Side-chain choices in a minibinder for Bub3

The starting design is a 64-residue minibinder that lays its second strand and first helix against the mitotic checkpoint protein Bub3. All structures and outcomes here are computed predictions, untested by experiment.

Target sequence: MSEPQQRKSYLNSQTRCVECYPNKTGFALGSTDGRVAMDFFDQSESSLEKRYSFKCHRLTEDRGRVAYPVNAIAFHSDRHGTFATGGCDGFVYTWDGEKKKRLFQSPRYPTSIAALSFSKDNNLLAVASSYTYESGKIENEPATKIFIRDVNEVEVKPRH

Starting binder sequence: MKRVFVVAKKVGSDYVFVVFFKEDLSPEEKRRIIKRLDVLAIMAKKGEISRETKRKFLESLGVI

Backbone model:
Amino acid sequence: MSEPQQRKSYLNSQTRCVECYPNKTGFALGSTDGRVAMDFFDQSESSLEKRYSFKCHRLTEDRGRVAYPVNAIAFHSDRHGTFATGGCDGFVYTWDGEKKKRLFQSPRYPTSIAALSFSKDNNLLAVASSYTYESGKIENEPATKIFIRDVNEVEVKPRH
Amino acid sequence: MKRVFVVAKKVGSDYVFVVFFKEDLSPEEKRRIIKRLDVLAIMAKKGEISRETKRKFLESLGVI
Repeated sequence: MSEPQQRKSYLNSQTRCVECYPNKTGFALGSTDGRVAMDFFDQSESSLEKRYSFKCHRLTEDRGRVAYPVNAIAFHSDRHGTFATGGCDGFVYTWDGEKKKRLFQSPRYPTSIAALSFSKDNNLLAVASSYTYESGKIENEPATKIFIRDVNEVEVKPRH
Repeated sequence: MKRVFVVAKKVGSDYVFVVFFKEDLSPEEKRRIIKRLDVLAIMAKKGEISRETKRKFLESLGVI
């Protein structure tokens, strides 16, 4: 277990999802091990200095921190400002990409978040709760549901 | 033969779409279908597509 798990943990930085910024200058990657990376197509020194990554969708459980795949990323505003992530832990988070801080944590959805979409005017968020087989086939798989909800100011407005 | 059946329900002030897969689809095919349905659901809710475009899209997915 420890030998394969250490190899698997190293491989858990593998890309699970990709989402281009609205302005198409770069992209966000979600990993299988609970990380998001913010990157740019341009390879200039200034663009390279703006790249960053952070941990998310990690829960403290009986045996320690558990990292869950990040299945979905959706942008609320241009230039990776405010964005949402959805993970296999059933949570949706919103983030201030400029200040690199979490803005909001949703109630836990019935199962893995398989997709996220903001409406064009950013006033609605579609959240797909659907098991994505990260742990293989399971018994009593929760029903696949897409929740359409209003986006509240507290969820997306940057804080001081 | 339709692959997916979708039922829209109103729960309080929110809409919830319950998705039933009629076939034993692979995890990746389900994920692709769900991503498309997620976008379609919010566009349809906002009235951002014509009824004809919505119908053709749902037919291509086997929903109707």

On the binder's strand, Tyr15, Phe17 and Val19 form backbone hydrogen bonds with target Ile148, Ile146 and Thr144. The helix runs from target Tyr133 to the surface around target Ser117 and Leu124. Each variant below substitutes binder residues in the current lead, the best design so far, and is judged against it.

1. Problem: Changing leucine 37 to methionine would impair recognition of the target. True? Solution: True, predicted recognition is impaired. On the helix, Leu37 only grazes target Ile146, whereas methionine rests against it. The closer contact does not explain the loss, and leucine stays.

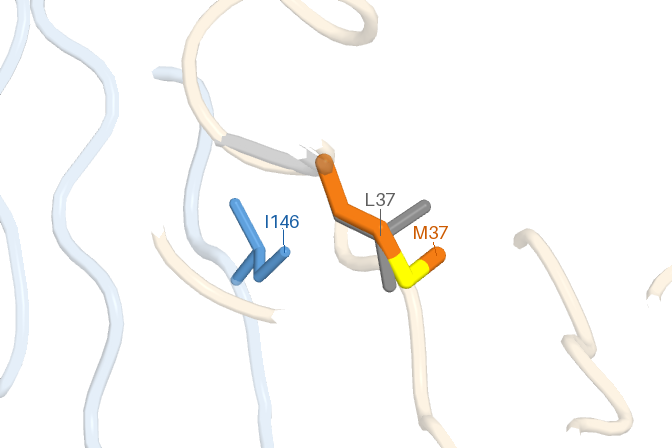
Leucine 37 to methionine beside target Ile146, with the old side chain gray, the new one orange and the target blue. In every panel, a dashed line is a polar contact in that particular model; the text counts only contacts that most of the models share.

2. Problem: How does valine 18 to threonine look for binding? Solution: Promising: predicted binding improves. Valine at this strand position brushes target Thr144 and Lys145; threonine does likewise and also skims target Ala143. A hydroxyl may suit these partly polar surroundings, though such faint contacts settle little. This variant becomes the current lead.

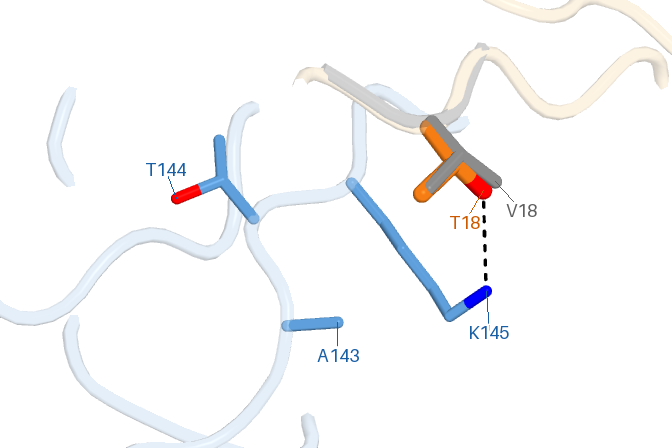
Valine 18 to threonine, with target Ala143, Thr144 and Lys145.

3. Problem: Determine whether binding rises after changing tyrosine 15 to valine and threonine 18 to isoleucine. Solution: No, it is predicted to fall. Val15 keeps the strand's backbone bond to target Ile148 but no longer packs against that residue, while Ile18 makes only glancing contact. Elsewhere, binder Val19 gains packing with target Ile146, and binder Arg31 loses packing with target Arg16. Neither substitution can be blamed alone, and both are dropped.

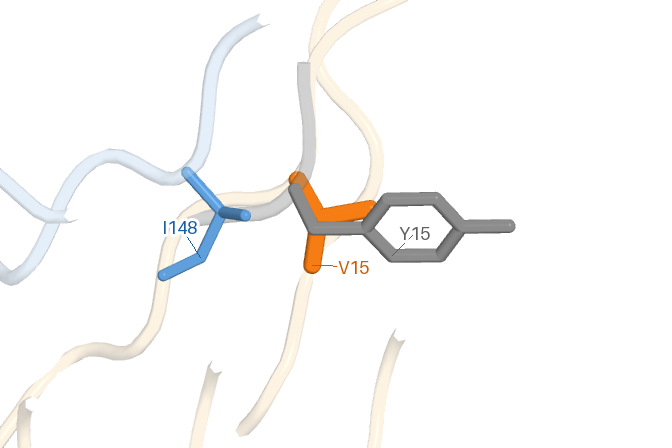
Tyrosine 15 to valine, with target Ile148.

4. Problem: Changing isoleucine 42 to leucine would impair recognition. True? Solution: Not true; modelled recognition stays steady. On the helix, Ile42 nestles among target Ser117, Phe118, Ser119, Leu124, Leu125 and Ala126. Leucine trades target Leu125 for Ile148, probably covering the patch about as well. The current lead keeps isoleucine.

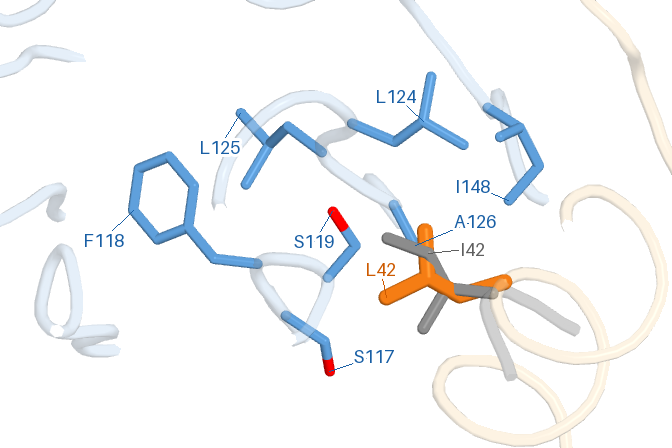
Isoleucine 42 to leucine, with target Ser117 to Ser119, Leu124 to Ala126, and Ile148.

5. Problem: How do isoleucine 42 to glutamine and lysine 46 to phenylalanine look together? Solution: Poor; predicted binding deteriorates. Polar Gln42 retains only target Ala126 from that patch. Phe46, a helical turn away, touches target Asp121 and Leu124 but cannot form lysine's salt bridge to the aspartate. Either loss could be responsible, and the pair is discarded.

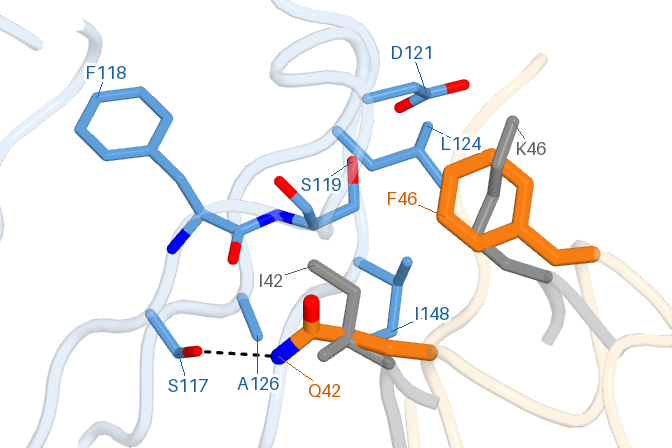
Isoleucine 42 to glutamine and lysine 46 to phenylalanine, with target residues including Asp121, Leu124 and Ala126.

6. Problem: Determine whether binding rises after changing tyrosine 15 to proline. Solution: No, computed binding stays flat. Proline often disrupts strands, yet here it preserves both the backbone bond and the packing with target Ile148, suggesting that the aromatic ring is dispensable. The current lead is unchanged.

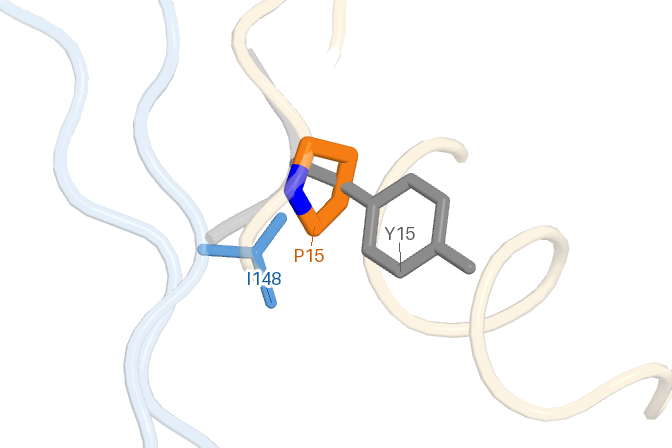
Tyrosine 15 to proline, with target Ile148.

7. Problem: Changing aspartate 38 to threonine would impair recognition. True? Solution: Not true; recognition is predicted to improve. On the helix, Asp38 hydrogen-bonds to target Ser117 and to the backbone of target Ser117 and Ala128. Threonine gives up those bonds but still sits against target Ala115 and Ala126. Burying a charge beside these alanines plausibly costs more than the bonds repay. Thr38 is carried forward.

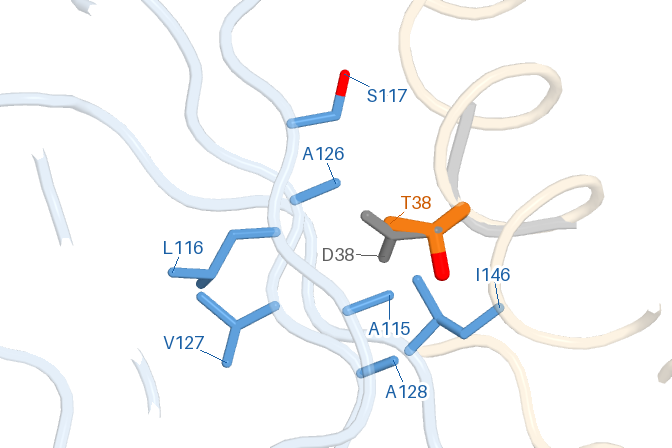
Aspartate 38 to threonine, with target residues including Ala115, Ser117, Ala126 and Ala128.

8. Problem: How does arginine 31 to tyrosine look for binding? Solution: Unremarkable, with predicted binding unchanged. Arg31, on the helix, bonds to the backbone of target Arg16 and Asn71 but brings two positive charges close. Tyrosine removes that repulsion, keeps only the Asn71 bond, and lies against target Arg16, Asn71, Ala114 and Thr132. Gains and losses may cancel. Arginine stays.

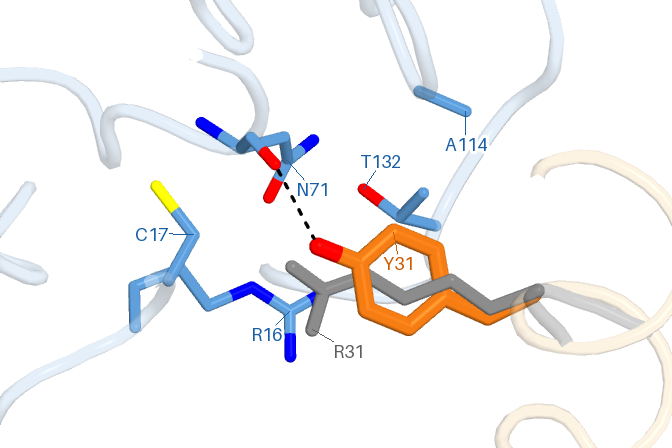
Arginine 31 to tyrosine, with target Arg16, Cys17, Asn71, Ala114 and Thr132.

9. Problem: Determine whether binding rises after changing tyrosine 15 to phenylalanine. Solution: No, it is expected to stay level. The backbone bond and packing with target Ile148 both survive, so the tyrosine hydroxyl appears to add little. The substitution is not kept.

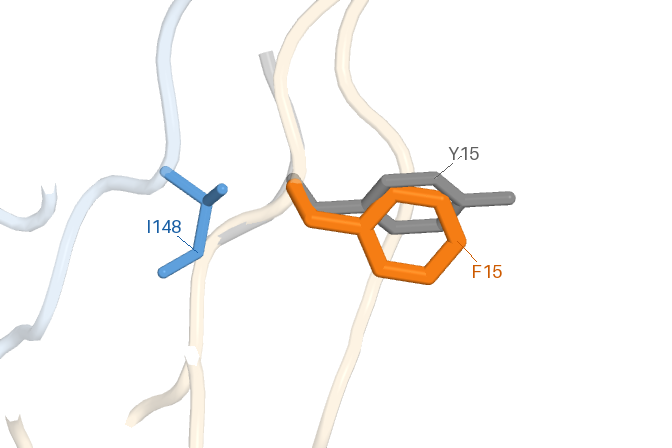
Tyrosine 15 to phenylalanine, with target Ile148.

10. Problem: Changing valine 19 to alanine and arginine 31 to proline would impair recognition. True? Solution: True, modelled recognition suffers. Ala19 still holds target Thr144 but no longer reaches target Ile146. Pro31 has no lasting contact with the target and may also strain the helix. A new salt bridge from binder Lys30 to target Glu141 evidently does not compensate. The two effects cannot be separated, and neither substitution is kept.

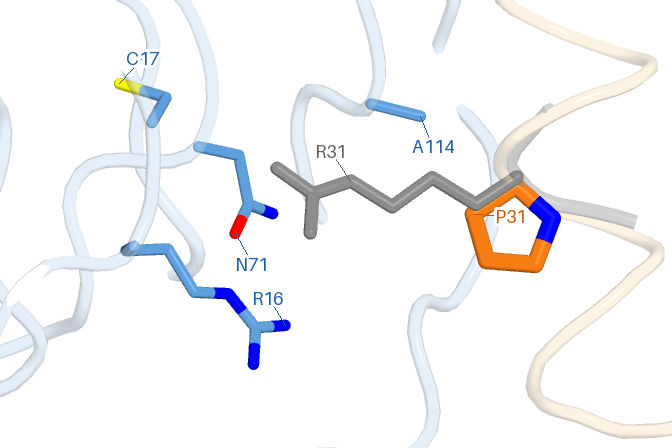
Arginine 31 to proline, with target Arg16, Cys17, Asn71 and Ala114.

11. Problem: How does threonine 18 to glutamate look for binding? Solution: Neutral, with computed binding about the same. Glutamate leans on target Lys145, which threonine only brushes, but no salt bridge appears despite the opposite charges. Threonine stays.

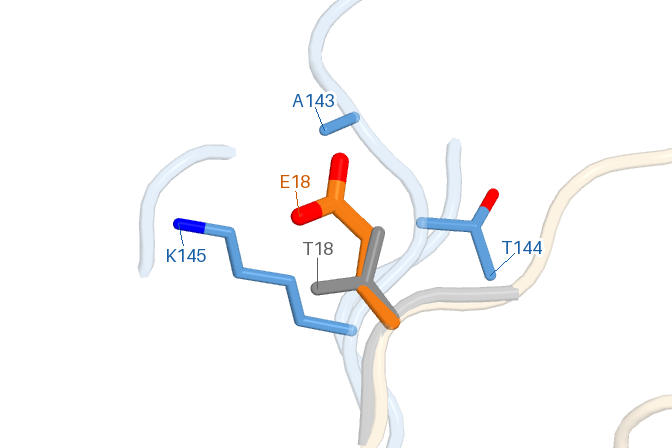
Threonine 18 to glutamate, with target Ala143, Thr144 and Lys145.

12. Problem: Determine whether binding rises after changing leucine 37 to valine. Solution: No, predicted binding falls. Binder Val37 and Thr38 both gain packing against target Ile146, so the contacts do not explain the decline. Since methionine also fares worse, leucine may best support the binder's own fold, and it remains in the current lead.

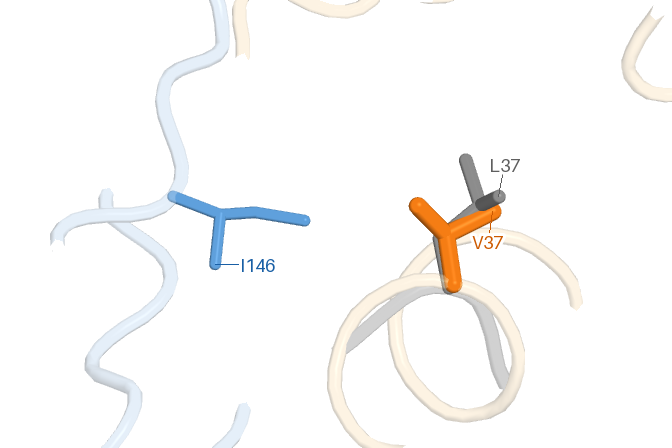
Leucine 37 to valine, with target Ile146.

13. Problem: Changing isoleucine 34 to phenylalanine and lysine 46 to arginine would impair recognition. True? Solution: True, and the predicted loss is large. On the helix, Ile34 rests on target Thr144, while phenylalanine also reaches target Ala114, Ala128 and Ser130. Arg46 keeps the salt bridge to target Asp121 but loses target Ser119, and binder Arg31 loses its bond to target Asn71. The bulky ring may displace the helix, though its effect is not isolated. Both substitutions are dropped.

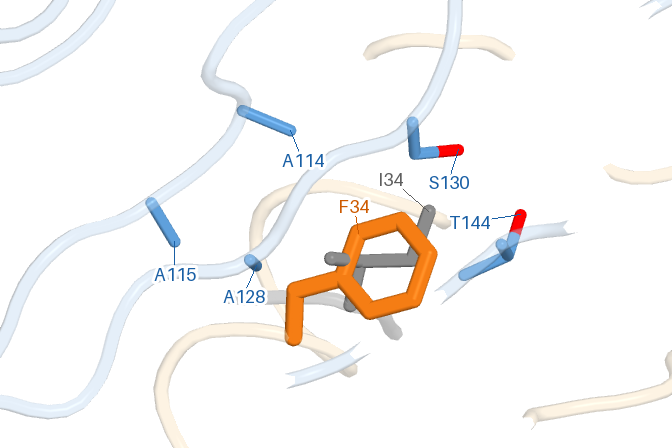
Isoleucine 34 to phenylalanine, with target Ala114, Ala115, Ala128, Ser130 and Thr144.

14. Problem: How do tyrosine 15 to threonine and lysine 30 to arginine look together? Solution: Promising: modelled binding improves. Thr15 retains the backbone bond and packing with target Ile148, and Arg30 retains the helix's hydrogen bond to target Tyr133. Binder Phe17 now also meets target Ile146, and binder Phe21 meets target Thr144, which suggests a better-seated strand. Neither substitution earns the credit alone, and both enter the current lead.

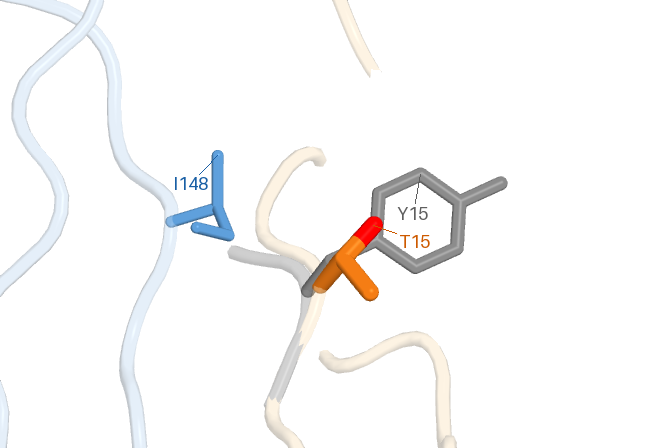
Tyrosine 15 to threonine, with target Ile148.

15. Problem: Determine whether binding rises after changing threonine 18 to valine. Solution: No, predicted binding stays flat. In the current lead, Thr18 hydrogen-bonds to target Lys145; valine packs against it instead, and binder Thr15 loses its packing with target Ile148. Threonine's earlier advantage thus seems to depend on the surrounding sequence. Thr18 stays.

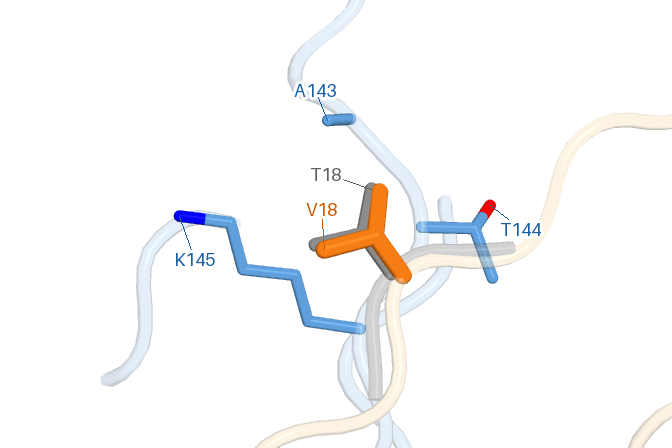
Threonine 18 to valine, with target Ala143, Thr144 and Lys145.

16. Problem: Changing phenylalanine 17 to aspartate and valine 19 to phenylalanine would impair recognition. True? Solution: True, predicted recognition drops sharply. Both strand positions keep their backbone bonds, but Asp17 loses the ring's packing against target Ile146 and Ile148, while Phe19 touches the same residues as valine. A charge beside two hydrophobic side chains is a likely cost, although the extra bulk at 19 may contribute. The pair is discarded.

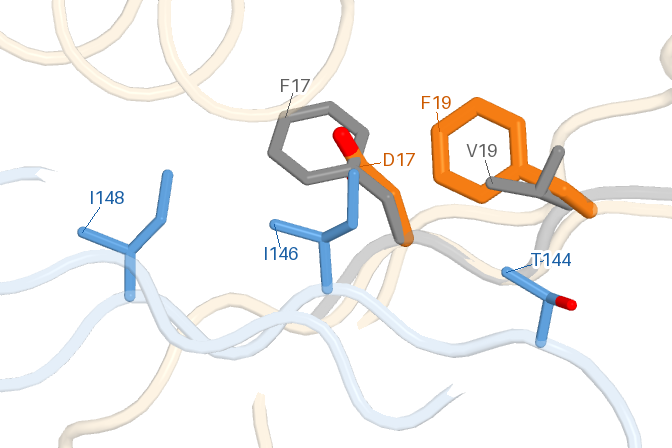
Phenylalanine 17 to aspartate and valine 19 to phenylalanine, with target Thr144, Ile146 and Ile148.

The best design overall is variant 14, predicted to be far better than the start. It combines tyrosine 15 to threonine, valine 18 to threonine, lysine 30 to arginine and aspartate 38 to threonine.

Final binder sequence: MKRVFVVAKKVGSDTVFTVFFKEDLSPEERRRIIKRLTVLAIMAKKGEISRETKRKFLESLGVI

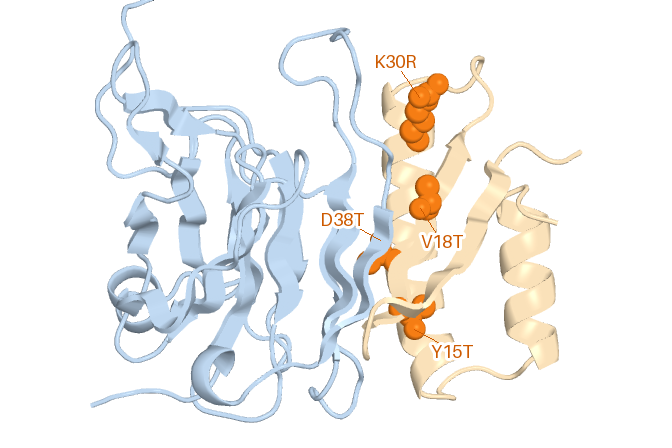
The final complex, with the target pale blue, the binder pale orange and side chains that differ from the start as orange spheres.

For this target, the predictions favor a binder strand paired through positions 15, 17 and 19, with hydrophobic Phe17 and Val19 covering target Ile146 and its neighbors. Binder positions 15 and 18 accept several side chains, and the best design has threonine at both. On the helix, they favor leucine at 37, small, neutral threonine over aspartate at 38, and isoleucine or leucine at 42. The best design also keeps Ile34, hydrogen-bonding residues at 30 and 31, and Lys46 facing target Asp121.

The predictions argue against methionine or valine at binder position 37. Less certainly, because these substitutions come in pairs, they warn against a charge at 17, shrinking or enlarging 19, proline at 31, an aromatic ring at 34, a polar residue at 42, replacing Lys46, and combining Val15 with Ile18. Extra contacts alone do not ensure better predicted binding.